# Tuning a minibinder against a lambda repressor-like domain

The target is a lambda repressor-like DNA-binding domain from Bacillota: MTNTSELEVAIVRAKKTKKEIAKHLGISPMGLYKKINNDTEFKASEISKLVTLLNIEPEERELIFFSQNSDFKSHNTQRTKGA

The starting design is a 94-residue minibinder: SLEKQEELVEQMVKKAFEAAKKQGGAAKKSLDLSFDPIADQLEKFMGSEELGDVAYDKMKAKEKQLPGDEDAEVDEALLAEAQAAIEEVVAENQ

Predicted structure:
């Protein structure tokens, strides 16, 4: 399950467009929008490409791609229920 | 203008939605598949990342109104009509 908000932050920070990302992943624009919004899941190979393309740090990668139902961003406003 | 561009997005989504309703149980699948023609038109005509997010949000809102039978097959001819209608929206506004 992907944290949509955190992934969108990483995309903006890297100054990439979703078009560029979809091309790099070898998927259609709809395919990418679905994955970003959790309608489908990213494959392991796609996550690896994103980490490289967006310069995602290991801790941020876990926050984005392996978080359990966490939809909140930044640790100043983290809303994992119990912050 | 941004207002004009958002109106074009709304028209393309509306065309995709109307065509998707003809698909019966495959309507939701058809609407999803129509996003790529819309995104292509946005790239060619407007070049705006923000309009892609707008289009996706509008499509997902309309998708809630459609049946989504996972076993239903999409009629490719109806899908092609949707794509042509989407392209016509942009062509009529150039």
């Amino acid at each position: 399950m992907t944290n949509t908000s955190e992934l969108e932050v990483a995309i903006v920070r890297a100054k990439k467009t979703k078009k560029e990302i979809a091309k790099h992943l070898g998927i259609s624009p709809m395919g990418l929008y679905k994955k970003i919004n959790n309608d489908t899941e990213f494959k392991a190979s796609e996550i690896s490409k994103l980490v490289t393309l967006l310069n995602i740090e290991p801790e941020e990668r876990e926050l984005i791609f392996f978080s359990q139902n966490s939809d909140f961003k930044s640790h100043n406003t983290q809303r994992t229920k119990g912050a | 203008s941004l207002e004009k561009q958002e109106e074009l997005v709304e028209q393309m989504v509306k065309k995709a939605f109307e065509a998707a309703k003809k698909q019966g149980g495959a309507a939701k699948k058809s609407l999803d598949l129509s996003f790529d023609p819309i995104a292509d038109q946005l790239e060619k005509f407007m070049g705006s990342e923000e309009l892609g997010d707008v289009a996706y949000d509008k499509m997902k809102a309309k998708e809630k109104q459609l049946p989504g039978d996972e076993d239903a097959e999409v009629d490719e001819a109806l899908l092609a009509e949707a794509q042509a209608a989407i392209e016509e929206v942009v062509a009529e506004n150039q």

The target site combines a largely nonpolar patch (P29, M30 and Y33) with charged and polar neighbours, including E8, K18, K19, K34, N37 and D39. The binder meets it with helices 2 and 3, laying F35 and Y56 against the patch.

All structures here are computed, and every effect on binding is inferred from those models rather than measured. Each variant is made from, and compared with, the parent: the best design so far.

## 1. D36M and E43Y

After D36M and E43Y, does the binder bind the target more or less avidly?

Result: Less avidly, the prediction suggests. In the parent's helix 2, D36 rests against target P29 and E43 forms a salt bridge with target K19. The variant has no reliable docked position. Removing two acids beside a lysine-rich surface may cost electrostatic attraction.

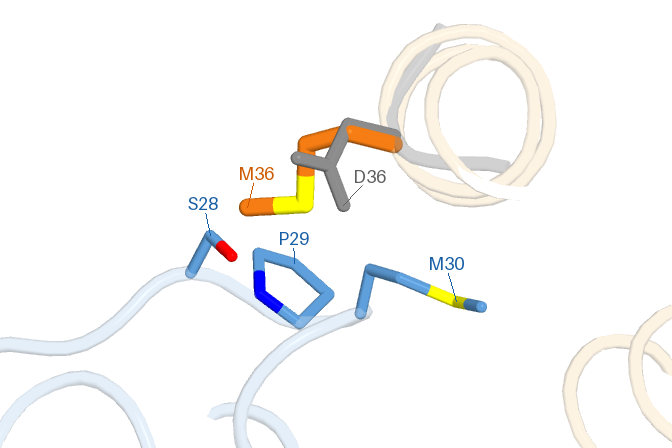
D36M is overlaid on the parent's pose near target S28, P29 and M30, with the old side chain gray, the new one orange and target residues blue. Throughout, dashed lines are the polar contacts of just the one model drawn; some don't hold up in repeat predictions, and the text doesn't count them.

## 2. D32T and Y56R

What verdict would you give D32T with Y56R for binding the target?

Result: Unfavourable; predicted binding goes down. Binder D32 pairs with target K34, while Y56 lies against target M30, Y33 and N37 and hydrogen-bonds to target D39. Threonine lacks the charge and arginine lacks the ring, and either loss could explain why the docking becomes uncertain.

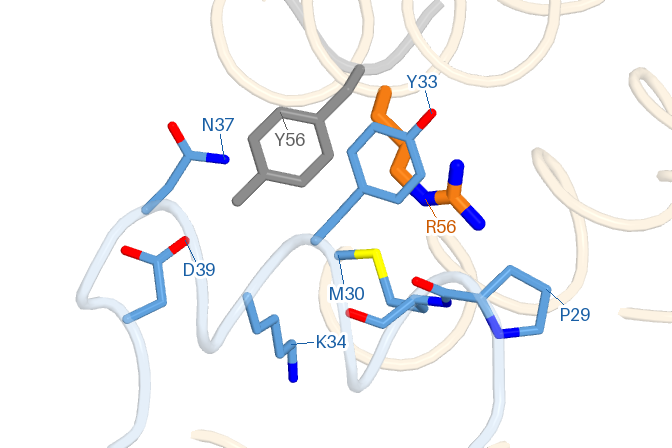
Y56R is overlaid on the parent's pose among target M30, Y33, N37 and D39.

## 3. D53W and Y56L

Which verdict describes the binding consequence of the D53W and Y56L variant?

Result: Decline, as modelled. On helix 3, the parent's D53 forms a salt bridge with target K18, though it also lies near the like-charged target E8. Tryptophan replaces that charge with bulk, and leucine cannot make Y56's hydrogen bond. No convincing complex emerges, and the two effects cannot be separated.

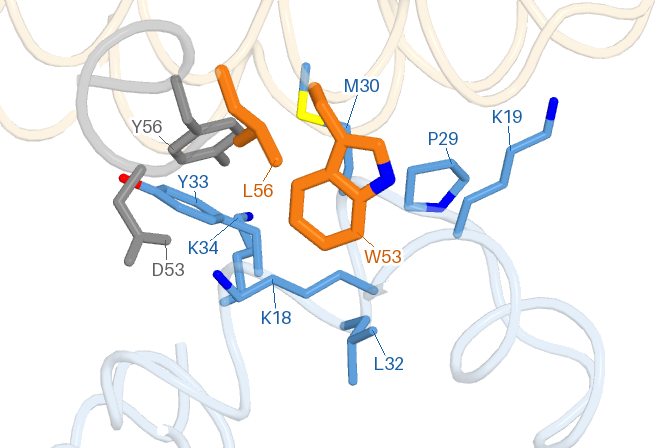
Y56L and D53W are shown with target K18, K19, M30 and Y33.

## 4. D32L and D53N

After D32L and D53N, is the target bound more or less avidly?

Result: Less avidly, by prediction. Both swaps remove an acid that pairs with a target lysine, K34 for binder D32 and K18 for binder D53. The binder finds no settled placement, which suggests that at least one of these charges matters.

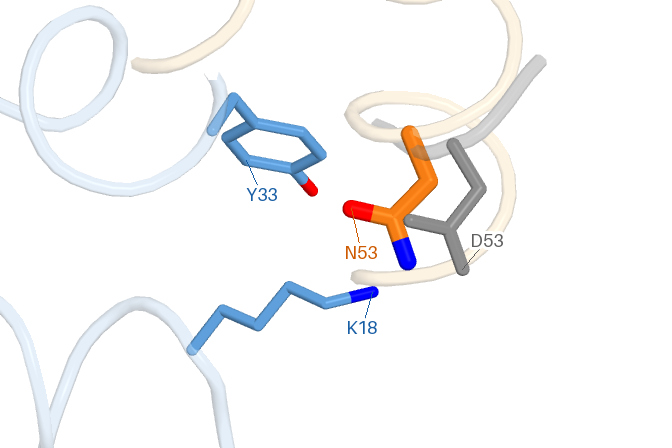
D53N is overlaid on the parent's pose beside target K18 and Y33.

## 5. D32G and D36S

What verdict would you give D32G with D36S?

Result: Unfavourable; computed binding falls. These aspartates lie a turn apart on binder helix 2, against target M30 and P29 respectively. Smaller, neutral residues offer less surface and no salt bridge, and glycine may loosen the helix. The variant cannot be docked with confidence.

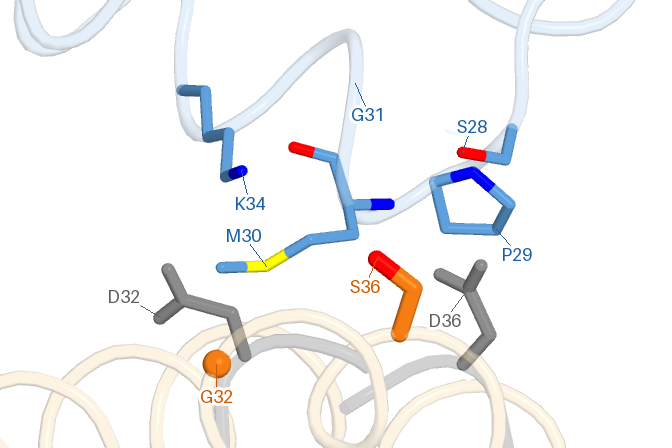
D36S and D32G are overlaid on the parent's pose near target P29, M30 and K34.

## 6. D32E and A39Y

What is the binding consequence of D32E with A39Y?

Result: Improvement, as predicted. Binder E32 keeps the aspartate's contact with target M30 and its salt bridge to target K34. Further along helix 2, A39 has no steady partner, whereas Y39 lies against target K19, P29 and Y33 and hydrogen-bonds to the K19 backbone. The tyrosine's reach is a plausible source of the gain, though the swaps arrive together. Both are carried forward.

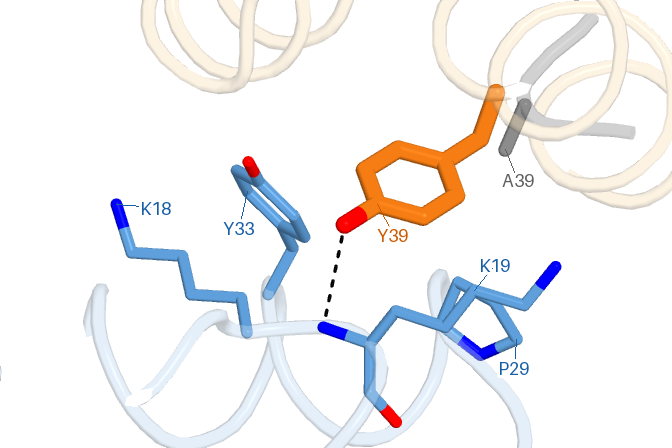
A39Y is shown with target K18, K19, P29 and Y33.

## 7. D53V and Y56I

After D53V and Y56I, does the binder bind more or less avidly?

Result: Far less avidly, the prediction says. The parent's Y56 spans target M30, Y33, K34 and N37 and bonds to target D39, while its D53 pairs with target K18. The β-branched replacements supply no ring, hydroxyl or charge, which probably explains the lack of a dependable complex.

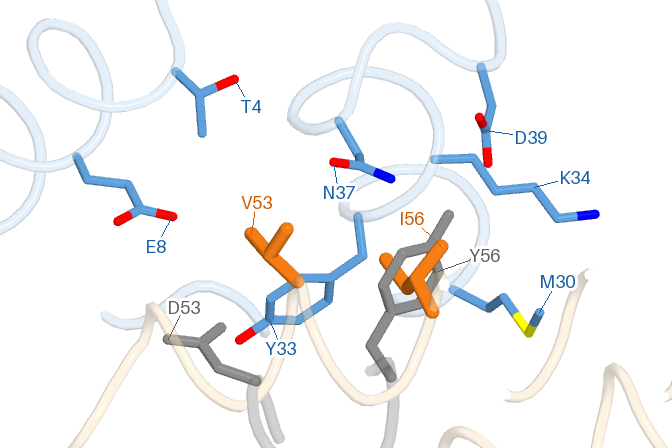
Y56I and D53V are shown with target E8, M30, Y33, N37 and D39.

## 8. E32K, D36E and E49D

What is your verdict on E32K, D36E and E49D together?

Result: Strongly unfavourable; predicted binding drops sharply and the docking is unresolved. E32K puts a positive charge opposite target K34, where repulsion is likely. The other swaps keep their charge but alter reach, which could disturb hydrogen bonds to the target backbone, from binder D36 to M30 and from binder E49 to K18.

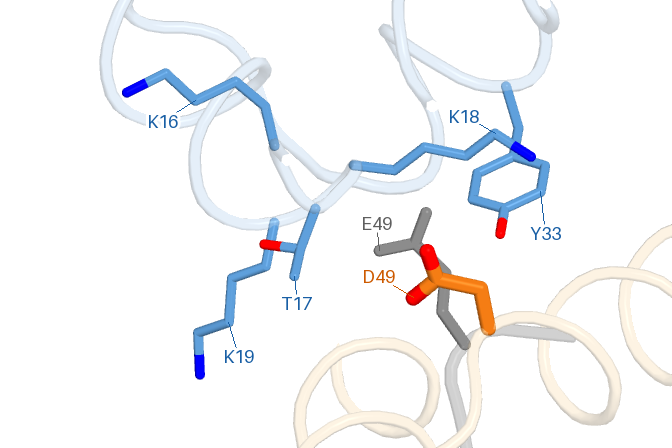
E49D is overlaid on the parent's pose near target T17, K18 and K19.

## 9. E32S, Y39A and V89L

Which word sums up the binding consequence of E32S, Y39A and V89L?

Result: Decline, and a steep one in the model. The binder gives up both the acid facing target K34 and the ring against target K19, P29 and Y33, and it has no trustworthy placement. V89, on binder helix 4, makes no steady target contact, so the helix 2 swaps are the likelier causes.

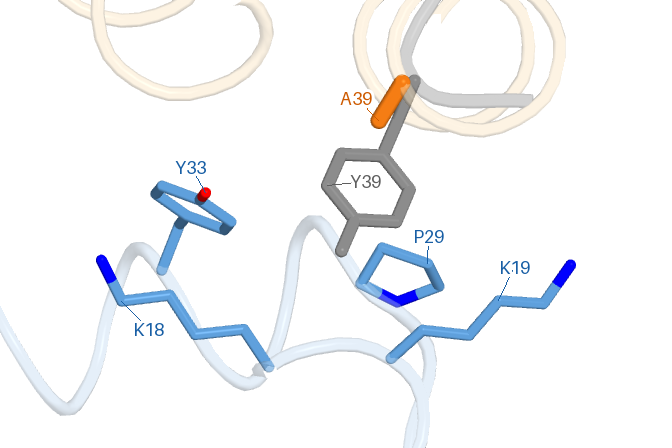
Y39A is overlaid on the parent's pose beside target K18, K19, P29 and Y33.

## 10. G52E and A77E

After G52E and A77E, is the target held more or less avidly?

Result: Less avidly, as computed. On binder helix 3, G52 only grazes target Y33, and E52 merely brushes target K18 and Y33. Meanwhile binder E49 loses its contacts with target T17 and K18, perhaps displaced by the new acid nearby. Position 77, on helix 4, has no steady partner before or after.

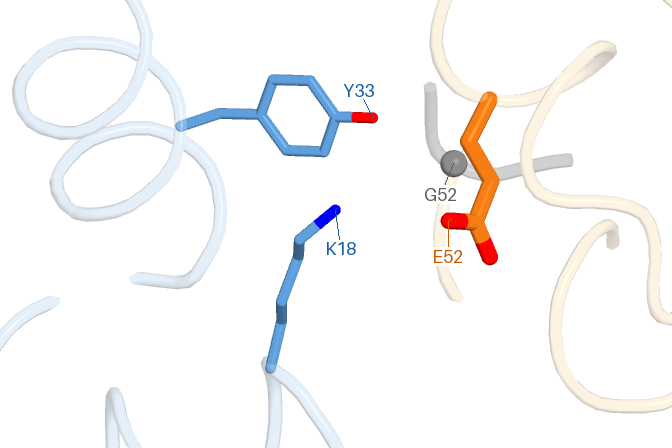
G52E is shown with target K18 and Y33.

## 11. D36L and Y39G

What verdict would you give D36L with Y39G?

Result: Very unfavourable; expected binding falls a long way, with no credible docked arrangement. Leucine cannot reproduce binder D36's hydrogen bond to the backbone of target M30. Glycine removes everything binder Y39 offers to target K19, P29 and Y33, and may also weaken helix 2.

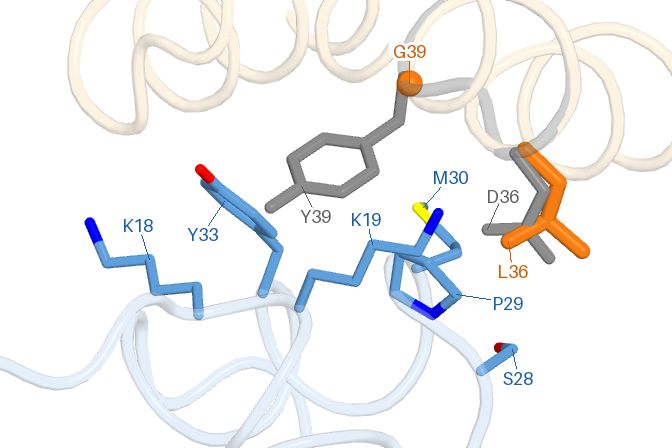
D36L and Y39G are overlaid on the parent's pose near target K19, P29, M30 and Y33.

## 12. M46P and E49K

What do M46P and E49K mean for binding?

Result: Improvement, by prediction. Binder E49's contacts with target T17 and K18 disappear, and K49 makes no lasting replacement here. Loop position 46 has no steady contact as either residue, but binder D53 gains a backbone hydrogen bond with target Y33. Proline may stiffen the loop and adjust how helix 3 sits, though neither swap is tested alone. Both join the parent.

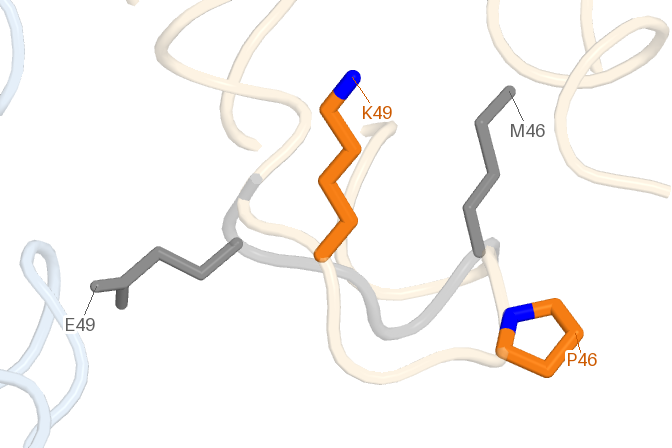
E49K and M46P are shown with the old binder overlaid on the new pose and no target residue close enough to draw.

## 13. K62L

After K62L, does the binder bind the target more or less avidly?

Result: More avidly, the model suggests. Neither lysine nor leucine at this helix 3 position touches the target steadily, so contacts do not explain the gain. Leucine might stabilize the binder's own fold. The swap is kept.

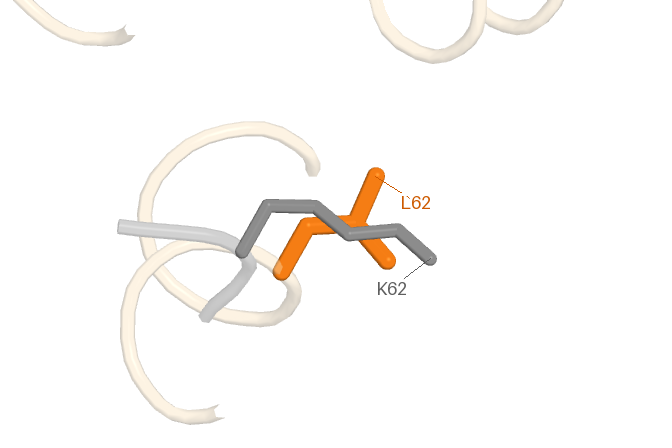
K62L is shown with no target residue near enough to draw.

## 14. Y39M, Y56F and M59Y

What verdict would you give Y39M, Y56F and M59Y?

Result: Unfavourable; modelled binding goes down. Binder M39 reaches only target P29, losing the tyrosine's contacts with target K19 and Y33. F56 still covers target M30, Y33 and N37 but has no hydroxyl for target D39. Y59, like M59, leans on target M30. The lost tyrosine interactions probably outweigh a new backbone hydrogen bond between binder G52 and target Y33.

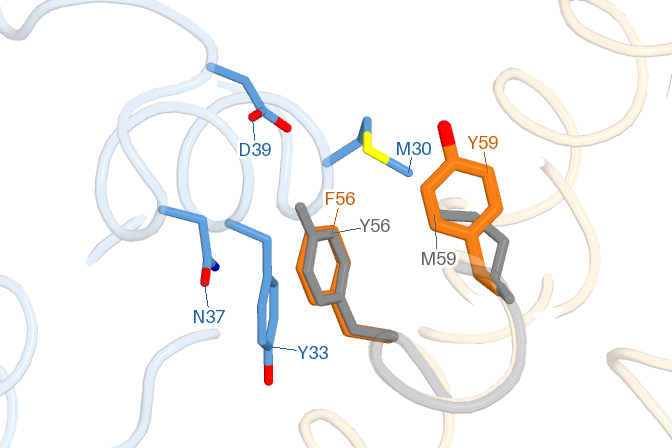
Y56F and M59Y are shown with target M30, Y33, N37 and D39.

## 15. E6I and K64D

Which verdict describes the binding consequence of E6I with K64D?

Result: Decline, as predicted. Binder positions 6 (helix 1) and 64 (helix 3) have no steady target partner in either design, so the contacts offer no explanation. Aspartate's poor helix-forming tendency is one possibility.

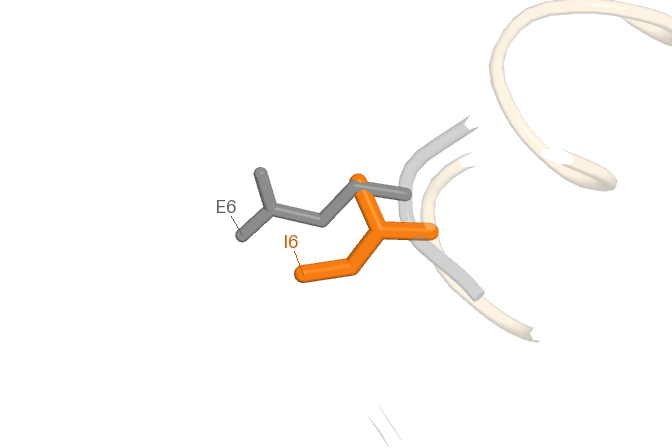
E6I is shown with no target residue within drawing range.

## 16. E3Q, G52L and D57Q

After E3Q, G52L and D57Q, is the target bound more or less avidly?

Result: More avidly, according to the prediction. Binder L52 presses against target Y33, which glycine only skims, while Q57 lightly touches target N37 and Q3, on helix 1, has no steady contact. Leucine plausibly suits the aromatic neighbour better than the glutamate of variant 10, although it cannot take sole credit.

Contacts on binder helix 2 also shift. E32 gains a hydrogen bond to target S28, and D36 trades its bonds to target S28 and M30 for contact with P29. Y39 leaves target P29 and adds a bond to the backbone of target K18. All three swaps are carried forward.

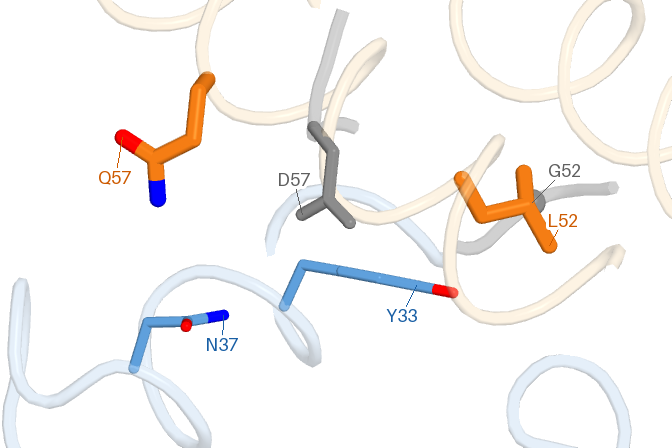
G52L and D57Q are shown with target Y33 and N37.

## 17. Y39A

What is your verdict on Y39A alone?

Result: Strongly unfavourable; predicted binding plunges and no reliable complex forms. Alanine can neither hydrogen-bond to the backbone of target K18 and K19 as the tyrosine does nor match its packing against target K19 and Y33. This single swap shows how much the parent depends on Y39, even though the starting design docks with alanine there.

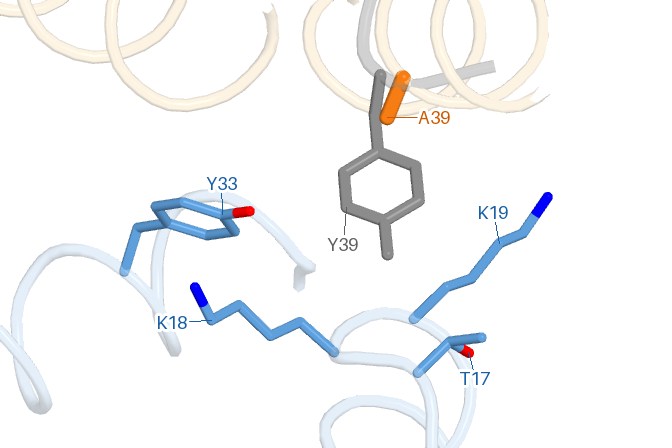
Y39A is shown with target T17, K18, K19 and Y33.

## 18. F35V

What is the binding consequence of F35V?

Result: Decline, computed to be large. The parent's F35, on helix 2, covers target P29, M30 and Y33 at once. Valine is also hydrophobic, yet the binder's placement becomes uncertain, suggesting that this patch needs the ring's size and shape.

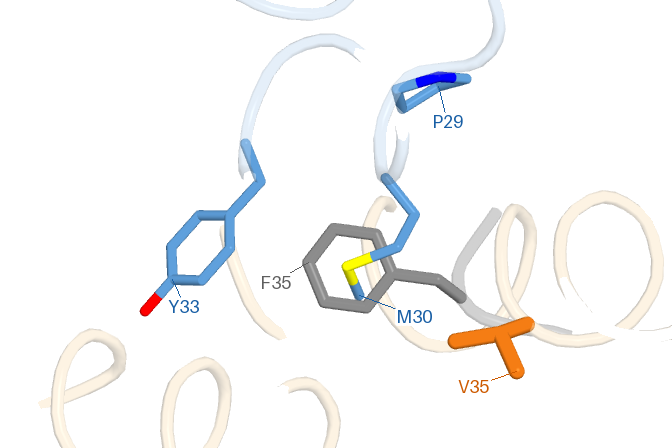
F35V is shown with target P29, M30 and Y33.

## 19. E32W, K60Y and E63M

After E32W, K60Y and E63M, does the binder bind more or less avidly?

Result: Much less avidly, as modelled. Binder E32 and E63 both form salt bridges with target K34, and binder K60 pairs with target D39. The bulky, neutral replacements leave no well-defined docking, probably through lost charge pairing, crowding or both.

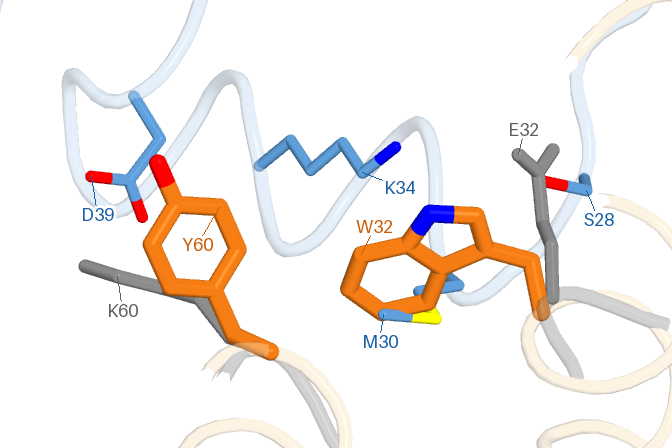
E32W and K60Y are overlaid on the parent's pose near target S28, M30, K34 and D39.

## What this target wants

The best design overall is variant 16: SLQKQEELVEQMVKKAFEAAKKQGGAAKKSLELSFDPIYDQLEKFPGSKELLDVAYQKMKALEKQLPGDEDAEVDEALLAEAQAAIEEVVAENQ

It carries E3Q, D32E, A39Y, M46P, E49K, G52L, D57Q and K62L. Its interface is confidently modelled, and it is predicted to bind far better than the starting design.

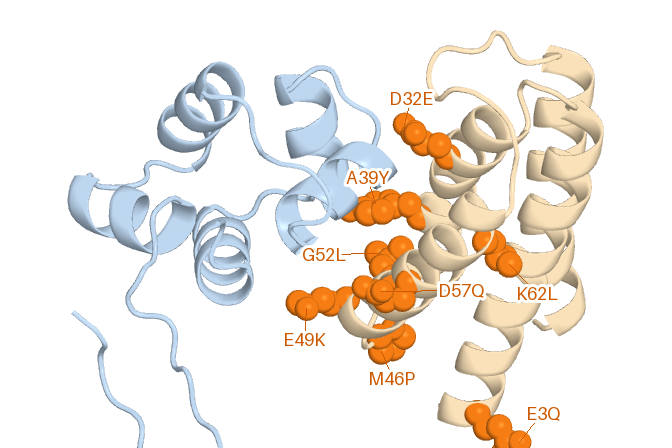
The whole final complex is shown with the target pale blue, the binder pale orange and side chains that differ from the start as orange spheres.

The predictions favour aromatic binder residues over the target's P29, M30 and Y33 patch. F35 and Y39 have the clearest support, since each is tested alone. Y56 adds packing and a hydrogen bond to target D39, and every variant replacing it fares worse, though always alongside other swaps. Binder L52 and M59 extend the nonpolar cover.

Around this core, the predictions favour complementary charge. In the final model, binder E32, E63 and E70 pair with target K34, binder D40 with target K19, and binder K60 with target D39. Binder K49, unpartnered when introduced, pairs with target E8. The binder's D36 and D53 also look worth keeping, although the evidence comes only from combined swaps, and L62 helps without a steady target contact.

The predictions argue against shrinking the rings at binder positions 35, 39 and 56, dropping the tyrosine hydroxyls, or neutralizing or reversing the charge that faces target K34.